# Substitutions in a minibinder against a Hyphomicrobiales translation initiation inhibitor

The surface covered by this binder consisted of an N-terminal strand and neighbouring helices, where charged, polar and nonpolar side chains lay close together. It belonged to the target, a translation initiation inhibitor from Hyphomicrobiales.

Target sequence: MEEQVNNSIRDHATSTGKVVVPAVLKDDVEQFHYAPARRAGDFVFLSGIVASNSQSTAMDAERFRCELRRVFTLMEQLLNACEARVDDVVELQMFHVLGSDRLALDKAGQLAVIAAVRDEFFPAPYPACVELAVAELNSADGLVEIKATAFAPLLPRGQM

Starting minibinder, 93 residues: SKIKKNLAETEAKYDELDKLAKKHKKLDAAKDAAKKVVKELKEAIKSGDDDLWAPMPIEMSKNDTAALVLIVVENKKGKLLKRYDFSLDLEDN

Predicted complex (target, then binder):
């Protein structure tokens, strides 16, 4: 059984839709000046969300799954606040820092855990996806950054 | 012993959340969900159906003005069985 409680997201109107800001990201938005999610007409654009390990000890697979679930859960909350669902996501972009000392996993293990958790949120017929290995993320403790774009018309097109 | 370790970690996270909920009543629903999950793990151990784990990451914003709480129940293979998520503005204004 799944339960979501979300009383913390603020909407900011724009000429083409809105920006949504969850309370947990309020300070980040004020400091770094970005939109966590932005609806523009029928499209919703999410900023990248980073899975990280800020601890001094390497993260095992169980803890990495937990961190990845946090990332995808936040993504889902942002989509829902924009009147979209995860099945409206048409594209994922994934930027991997592979072989990091912050994980107690080899490169194949890291990718396998990421793919397994992604499958929990994005079953077939799957979004379009690109995945890149990068030397580092802007966040020094980041392990993967995941960006989603959704198509979620408020007035269904199929009435034509 | 992995089962006992998993229960102890879940209980420690519940205790952490219970303390936060005493300061922030908006966390009561998250605390109640965590308590239910601790009970489920204890019942699974008692009945010999003992392959559950329930990580409960708690993220508090600076100055405790917002919280993100994720509660997951998974089996021994890491398959997600249940998920509760809470995104809360803890300010009184």

All structures and outcomes here were computed rather than measured, so real binding may differ. Each round altered the best design so far, called the incumbent, and substitutions were carried forward only when the variant replaced it.

## Round 1: tryptophan in place of Phe86

The Trp86 variant ranked better and became the incumbent. The starting design could not be placed reliably on the target. The new indole, on the binder's fourth strand, only grazed target Gln77, too little to explain the gain.

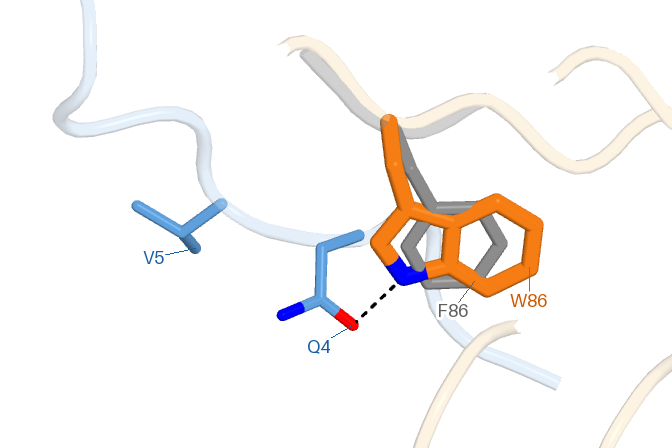
Tryptophan in place of Phe86 near target Gln4 and Val5, with the old side chain gray, the new one orange and target residues blue. Each close-up shows one of several predicted models, with close polar atoms joined by dashes; the text goes by what most predictions agree on, which may be fewer bonds.

## Round 2: phenylalanine in place of Asp89

Phe89 was predicted to destabilize the complex and was dropped. Asp89, also on the fourth strand, had rested against target Ala23, whereas the variant had no dependable placement. A small carboxylate probably suited this spot better than a bulky ring.

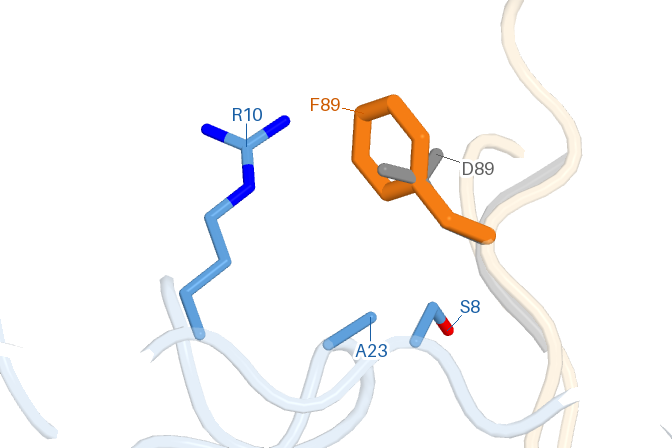
Phenylalanine in place of Asp89, with target Ser8, Arg10 and Ala23.

## Round 3: phenylalanine in place of Tyr84, isoleucine in place of Leu88

This fourth-strand pair ranked worse. Tyr84 had made no consistent target contact, while the Leu88 backbone had hydrogen-bonded to target Ser8. The variant's position was uncertain, and neither the lost hydroxyl nor the altered branching could be singled out.

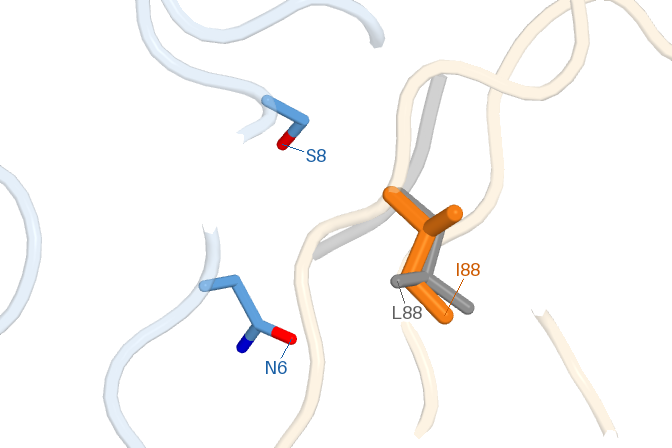
Isoleucine in place of Leu88, with target Asn6 and Ser8.

## Round 4: glutamine in place of both Gly78 and Arg83

With the two glutamines, predicted binding was greatly reduced. The backbone of Gly78, in a loop, had hydrogen-bonded to target Arg69. Arg83, on the fourth strand, had engaged the target through a salt bridge to Glu76, a hydrogen bond to Thr73 and packing against Phe121. The variant found no reliable placement, perhaps for want of arginine's charge, glycine's flexibility or both.

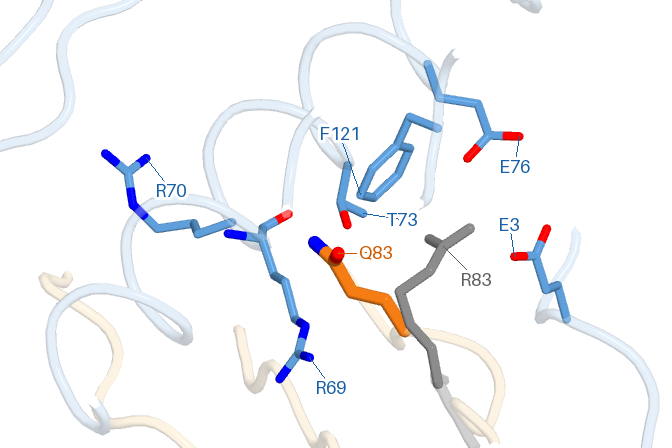
Glutamine in place of Arg83, overlaid on the earlier design's pose, with target residues including Thr73, Glu76 and Phe121.

## Round 5: aspartate in place of Glu74

Asp74 came out far behind in the prediction. Glu74, on the third strand, had formed salt bridges with target Arg65 and Arg69, but the variant could not be positioned with confidence. Aspartate kept the charge on a side chain one methylene shorter, suggesting that reach mattered.

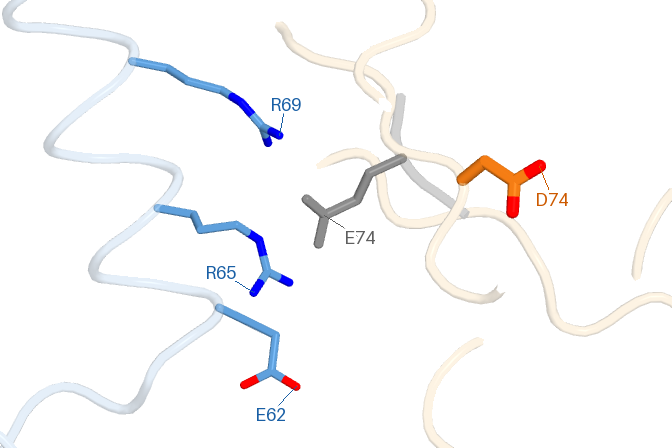
Aspartate in place of Glu74, overlaid on the earlier design's pose, with target Glu62, Arg65 and Arg69.

## Round 6: phenylalanine in place of Pro55

Phe55 was predicted to stabilize the complex and was kept. At this first-strand position, proline had touched target Cys66; phenylalanine covered target Glu62 as well, plausibly burying more of the helix surface. Elsewhere, binder Leu68 met target Val24, and binder Trp53 left target Arg63.

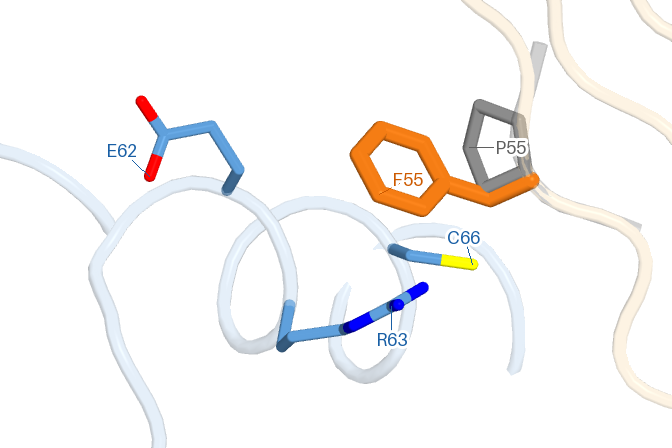
Phenylalanine in place of Pro55, with target Glu62, Arg63 and Cys66.

## Round 7: serine in place of Asp85

Predicted binding improved with Ser85, which was carried forward. Aspartate had leaned on target Thr73 and hydrogen-bonded to target Gln77. Serine kept that bond and added backbone hydrogen bonds to target Gln4 and Asn6, pairing the fourth strand with the target's own.

Nearby, binder Leu80 settled on target Met1, and target Glu2 gained a backbone bond to binder Leu81 and a salt bridge to binder Lys82, although binder Tyr84 left target Glu3. A small, neutral side chain may have let the strands close together.

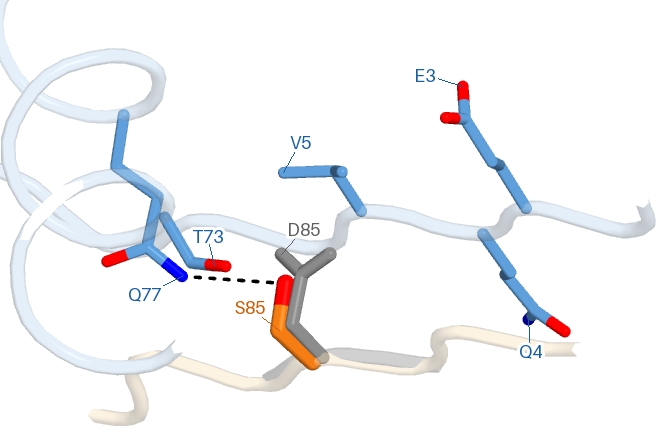
Serine in place of Asp85, with target residues including Gln4, Thr73 and Gln77.

## Round 8: tyrosine in place of Phe55, leucine in place of Glu59

Together these ranked far worse. Tyr55 retained phenylalanine's contacts with target Glu62 and Cys66. On the second strand, Glu59 had skimmed target Val24 and Arg70, while Leu59 packed against that arginine; binder Val72 also reached target Arg69. The contacts did not explain the decline, though burying a hydroxyl or removing an acid near arginine might have been costly.

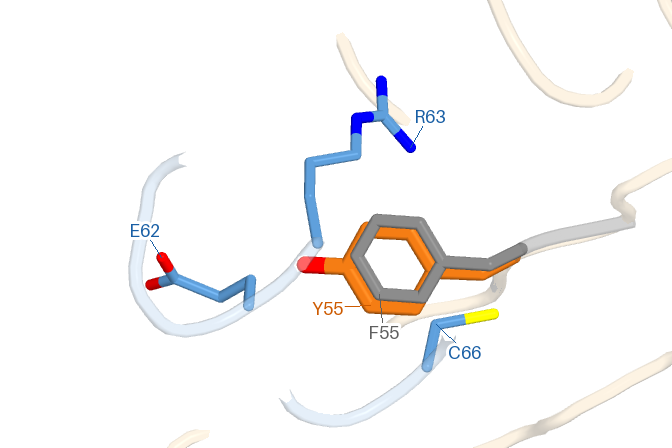
Tyrosine in place of Phe55, with target Glu62, Arg63 and Cys66.

## Round 9: glycine in place of Ala66, phenylalanine in place of Leu68

This third-strand variant was predicted to bind more tightly and became the incumbent. Gly66 only brushed target Ala23 and Val24, where alanine had packed. Leu68 had reached just target Val24, but Phe68 also spread across target Arg70, Thr73 and Gln77. Binder Glu59 gained a salt bridge to target Arg70, and binder Ser61 and Ser87 met target Val24 and Ile9, respectively. The ring may have filled space while glycine allowed adjustment, but neither was tested alone.

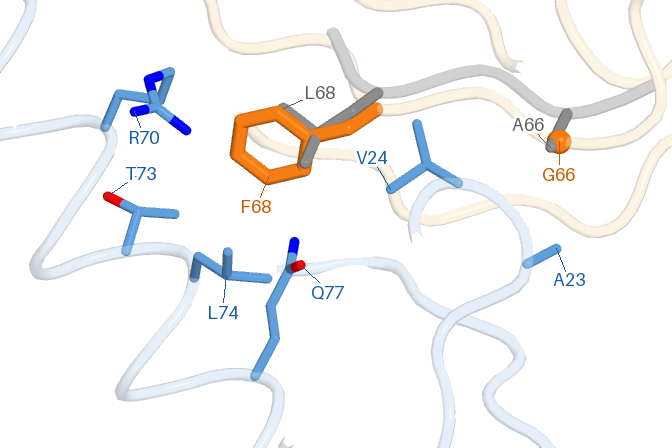
Phenylalanine in place of Leu68 and glycine in place of Ala66, with target residues including Ala23, Val24, Arg70 and Gln77.

## Round 10: proline in place of Glu74, glutamate in place of Arg83

The combination was predicted to destabilize the complex severely. Pro74 lost the salt bridges to target Arg65 and Arg69. Arg83 had paired its backbone with target Glu2 and Gln4 and formed salt bridges with target Glu3 and Glu76; Glu83 made only glancing contacts. Gains elsewhere, including a hydrogen bond from binder Lys62 to target Gln31, did not compensate. Charge repulsion and a strand-disrupting proline were both plausible causes.

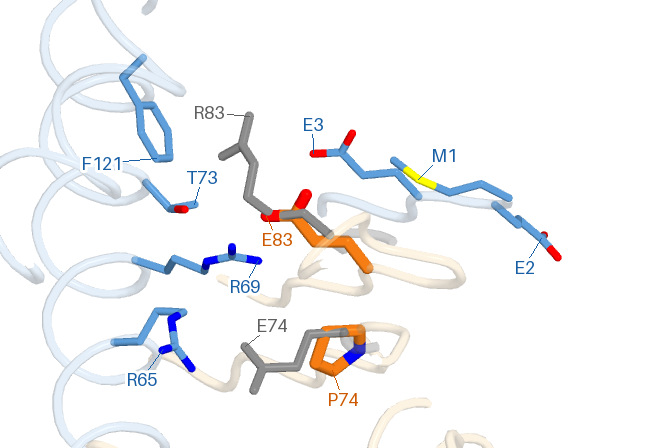
Glutamate in place of Arg83 and proline in place of Glu74, with target residues including Glu2, Glu3, Arg65 and Arg69.

## Round 11: valine in place of Leu80

The Val80 variant was predicted to bind much more weakly. From its loop, leucine had spanned target Met1, Arg69 and Glu120; valine, apparently too short, kept only the methionine. Binder Gly78 also lost its bond to target Arg69, and binder Lys82 its bridge to target Glu2.

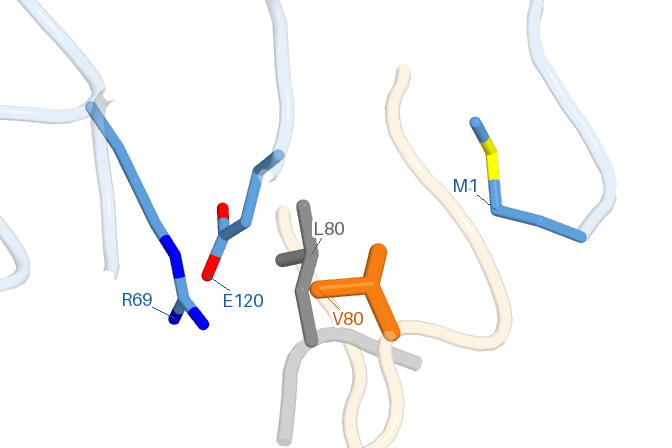
Valine in place of Leu80, with target Met1, Arg69 and Glu120.

## Round 12: arginine in place of Trp53, asparagine in place of Ser87

These came out ahead in the prediction, and both were kept. On the first strand, Arg53 scarcely reached target Glu62, where tryptophan had packed. Asn87 preserved serine's backbone bonds to target Asn6 and Ser8 and its contact with target Ile9, while trading packing on target Asn7 for packing and a hydrogen bond with target Gln77. The longer amide may have helped, though its effect was not isolated.

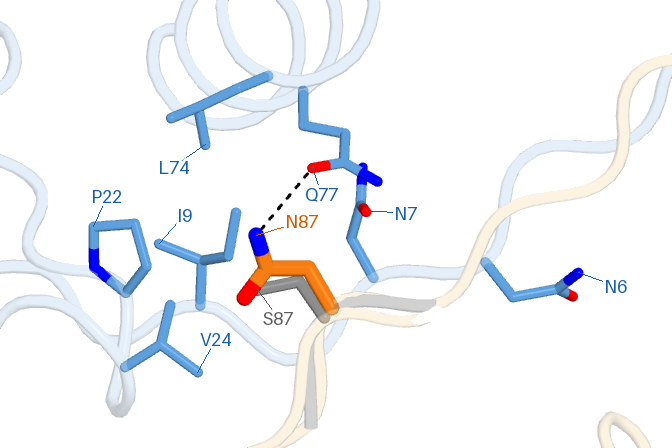
Asparagine in place of Ser87, with target residues including Asn6, Asn7, Ile9 and Gln77.

## Round 13: arginine in place of Glu74

Arg74 ranked far worse. Glutamate had bridged target Arg65 and Arg69 despite lying near the like-charged target Glu62. Arginine found a salt bridge with target Glu120 but brought positive charge beside target Arg69, which lost its contacts with binder Leu70 and Gly78. The basic patch seemed to need an acidic partner.

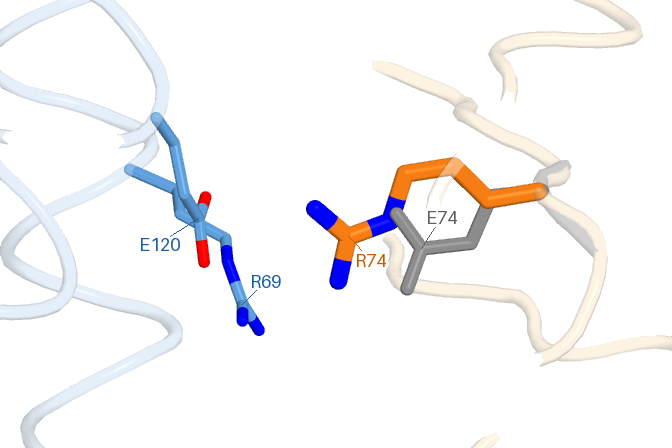
Arginine in place of Glu74, with the old binder overlaid on the new pose beside target Arg69 and Glu120.

## Round 14: arginine in place of Leu80

Predicted binding fell sharply with Arg80. It still touched target Met1 and hydrogen-bonded to the backbone of target Glu120, but lost leucine's packing against target Arg69 and Glu120. Binder Arg83 also left target Phe121. Taken with valine, this suggested a need for both reach and nonpolar character.

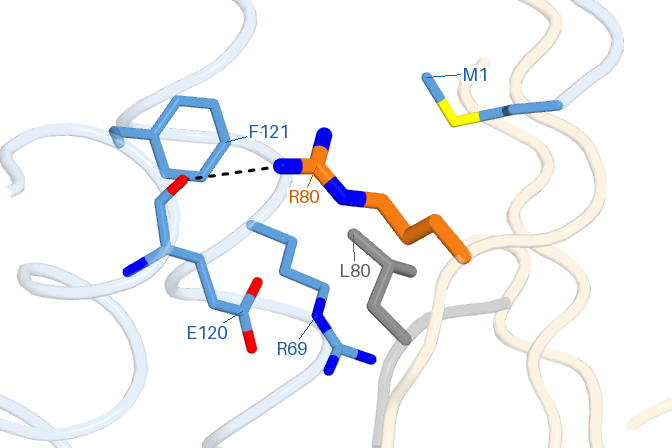
Arginine in place of Leu80, with target Met1, Arg69, Glu120 and Phe121.

## Round 15: histidine in place of Glu91

His91 left predicted binding essentially unchanged, so the incumbent stayed. Either side chain only grazed target Arg10, suggesting that this loop position contributed little.

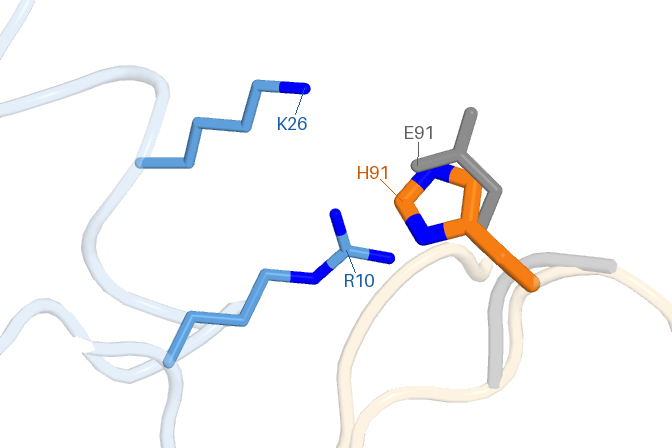
Histidine in place of Glu91, with target Arg10 and Lys26.

## Round 16: arginine in place of Lys79

Arg79 ranked about level and was not adopted. The exchange preserved positive charge in a loop, and both residues made only marginal contact with target Arg69.

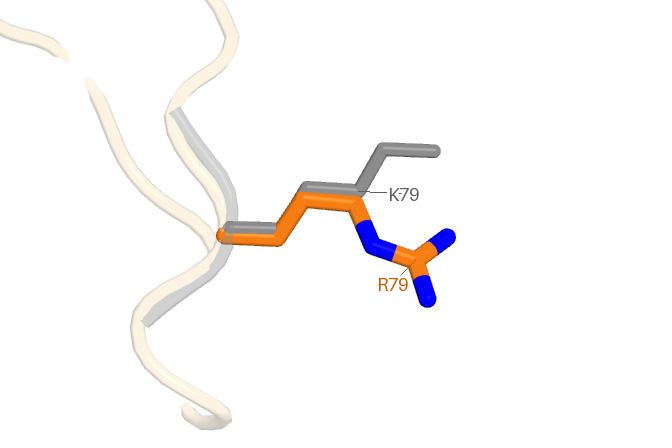
Arginine in place of Lys79, with no target residue close enough to draw.

## Round 17: leucine in place of Ser85, tyrosine in place of Trp86

The pair came out behind in the prediction. Leu85 maintained the strand pairing and packed against target Val5, Thr73 and Gln77, but lost serine's hydrogen bond to that glutamine. Tyr86, like tryptophan, rested on target Asn6. Binder Phe68, Leu70 and Leu80 each lost some packing, so crowding by leucine was possible, although tyrosine could also have contributed.

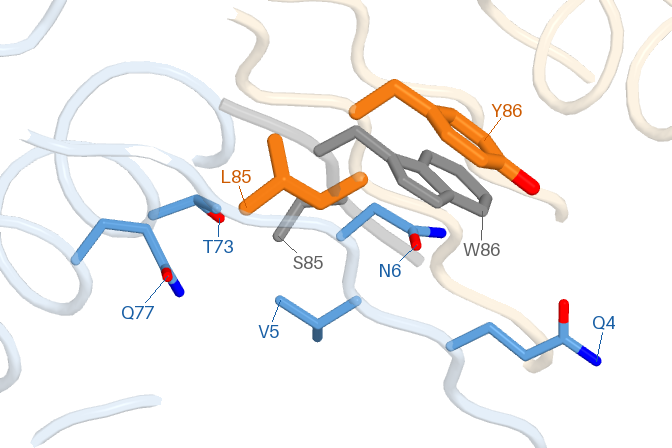
Leucine in place of Ser85 and tyrosine in place of Trp86, with target residues including Val5, Asn6, Thr73 and Gln77.

## The final design and what the target wanted

The best design, from round 12, ranked far better than the start and had a confidently predicted interface. It carried Arg53, Phe55, Gly66, Phe68, Ser85, Trp86 and Asn87.

Final sequence: SKIKKNLAETEAKYDELDKLAKKHKKLDAAKDAAKKVVKELKEAIKSGDDDLRAFMPIEMSKNDTGAFVLIVVENKKGKLLKRYSWNLDLEDN

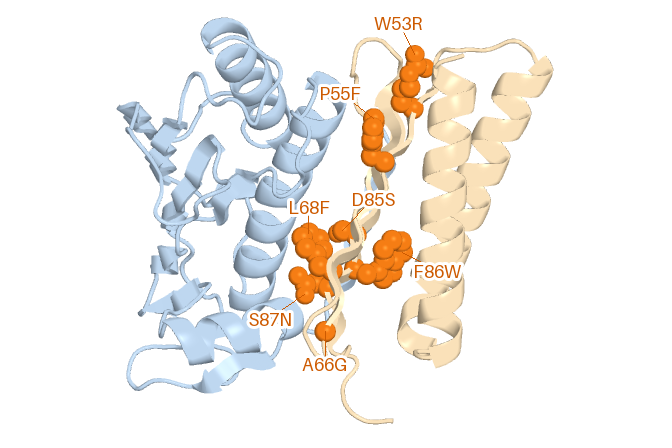
The final complex, with the target pale blue, the binder pale orange and side chains differing from the start as orange spheres.

The predictions favored a binder strand whose backbone paired with the target's N-terminal strand at binder positions 81, 83, 85 and 87. Along it, they favored neutral, polar Ser85 and Asn87 facing target Gln77, tryptophan at 86, and Asp89 bridging to target Arg10.

Against the helices, they favored binder Phe55 and Phe68 for aromatic coverage, Leu70 and Leu80 for nonpolar packing, and matched charges: binder Glu74 with target Arg65 and Arg69, binder Glu59 with target Arg70, and binder Arg83 with target Glu3 and Glu76. Support for binder positions 59, 68, 83 and 87 came from paired substitutions, and for 70 from contacts alone.

The predictions disfavored shortening or reversing the binder's acid at 74, a shorter or charged residue at 80, and phenylalanine at 89, and showed that added contacts alone did not ensure a better rank.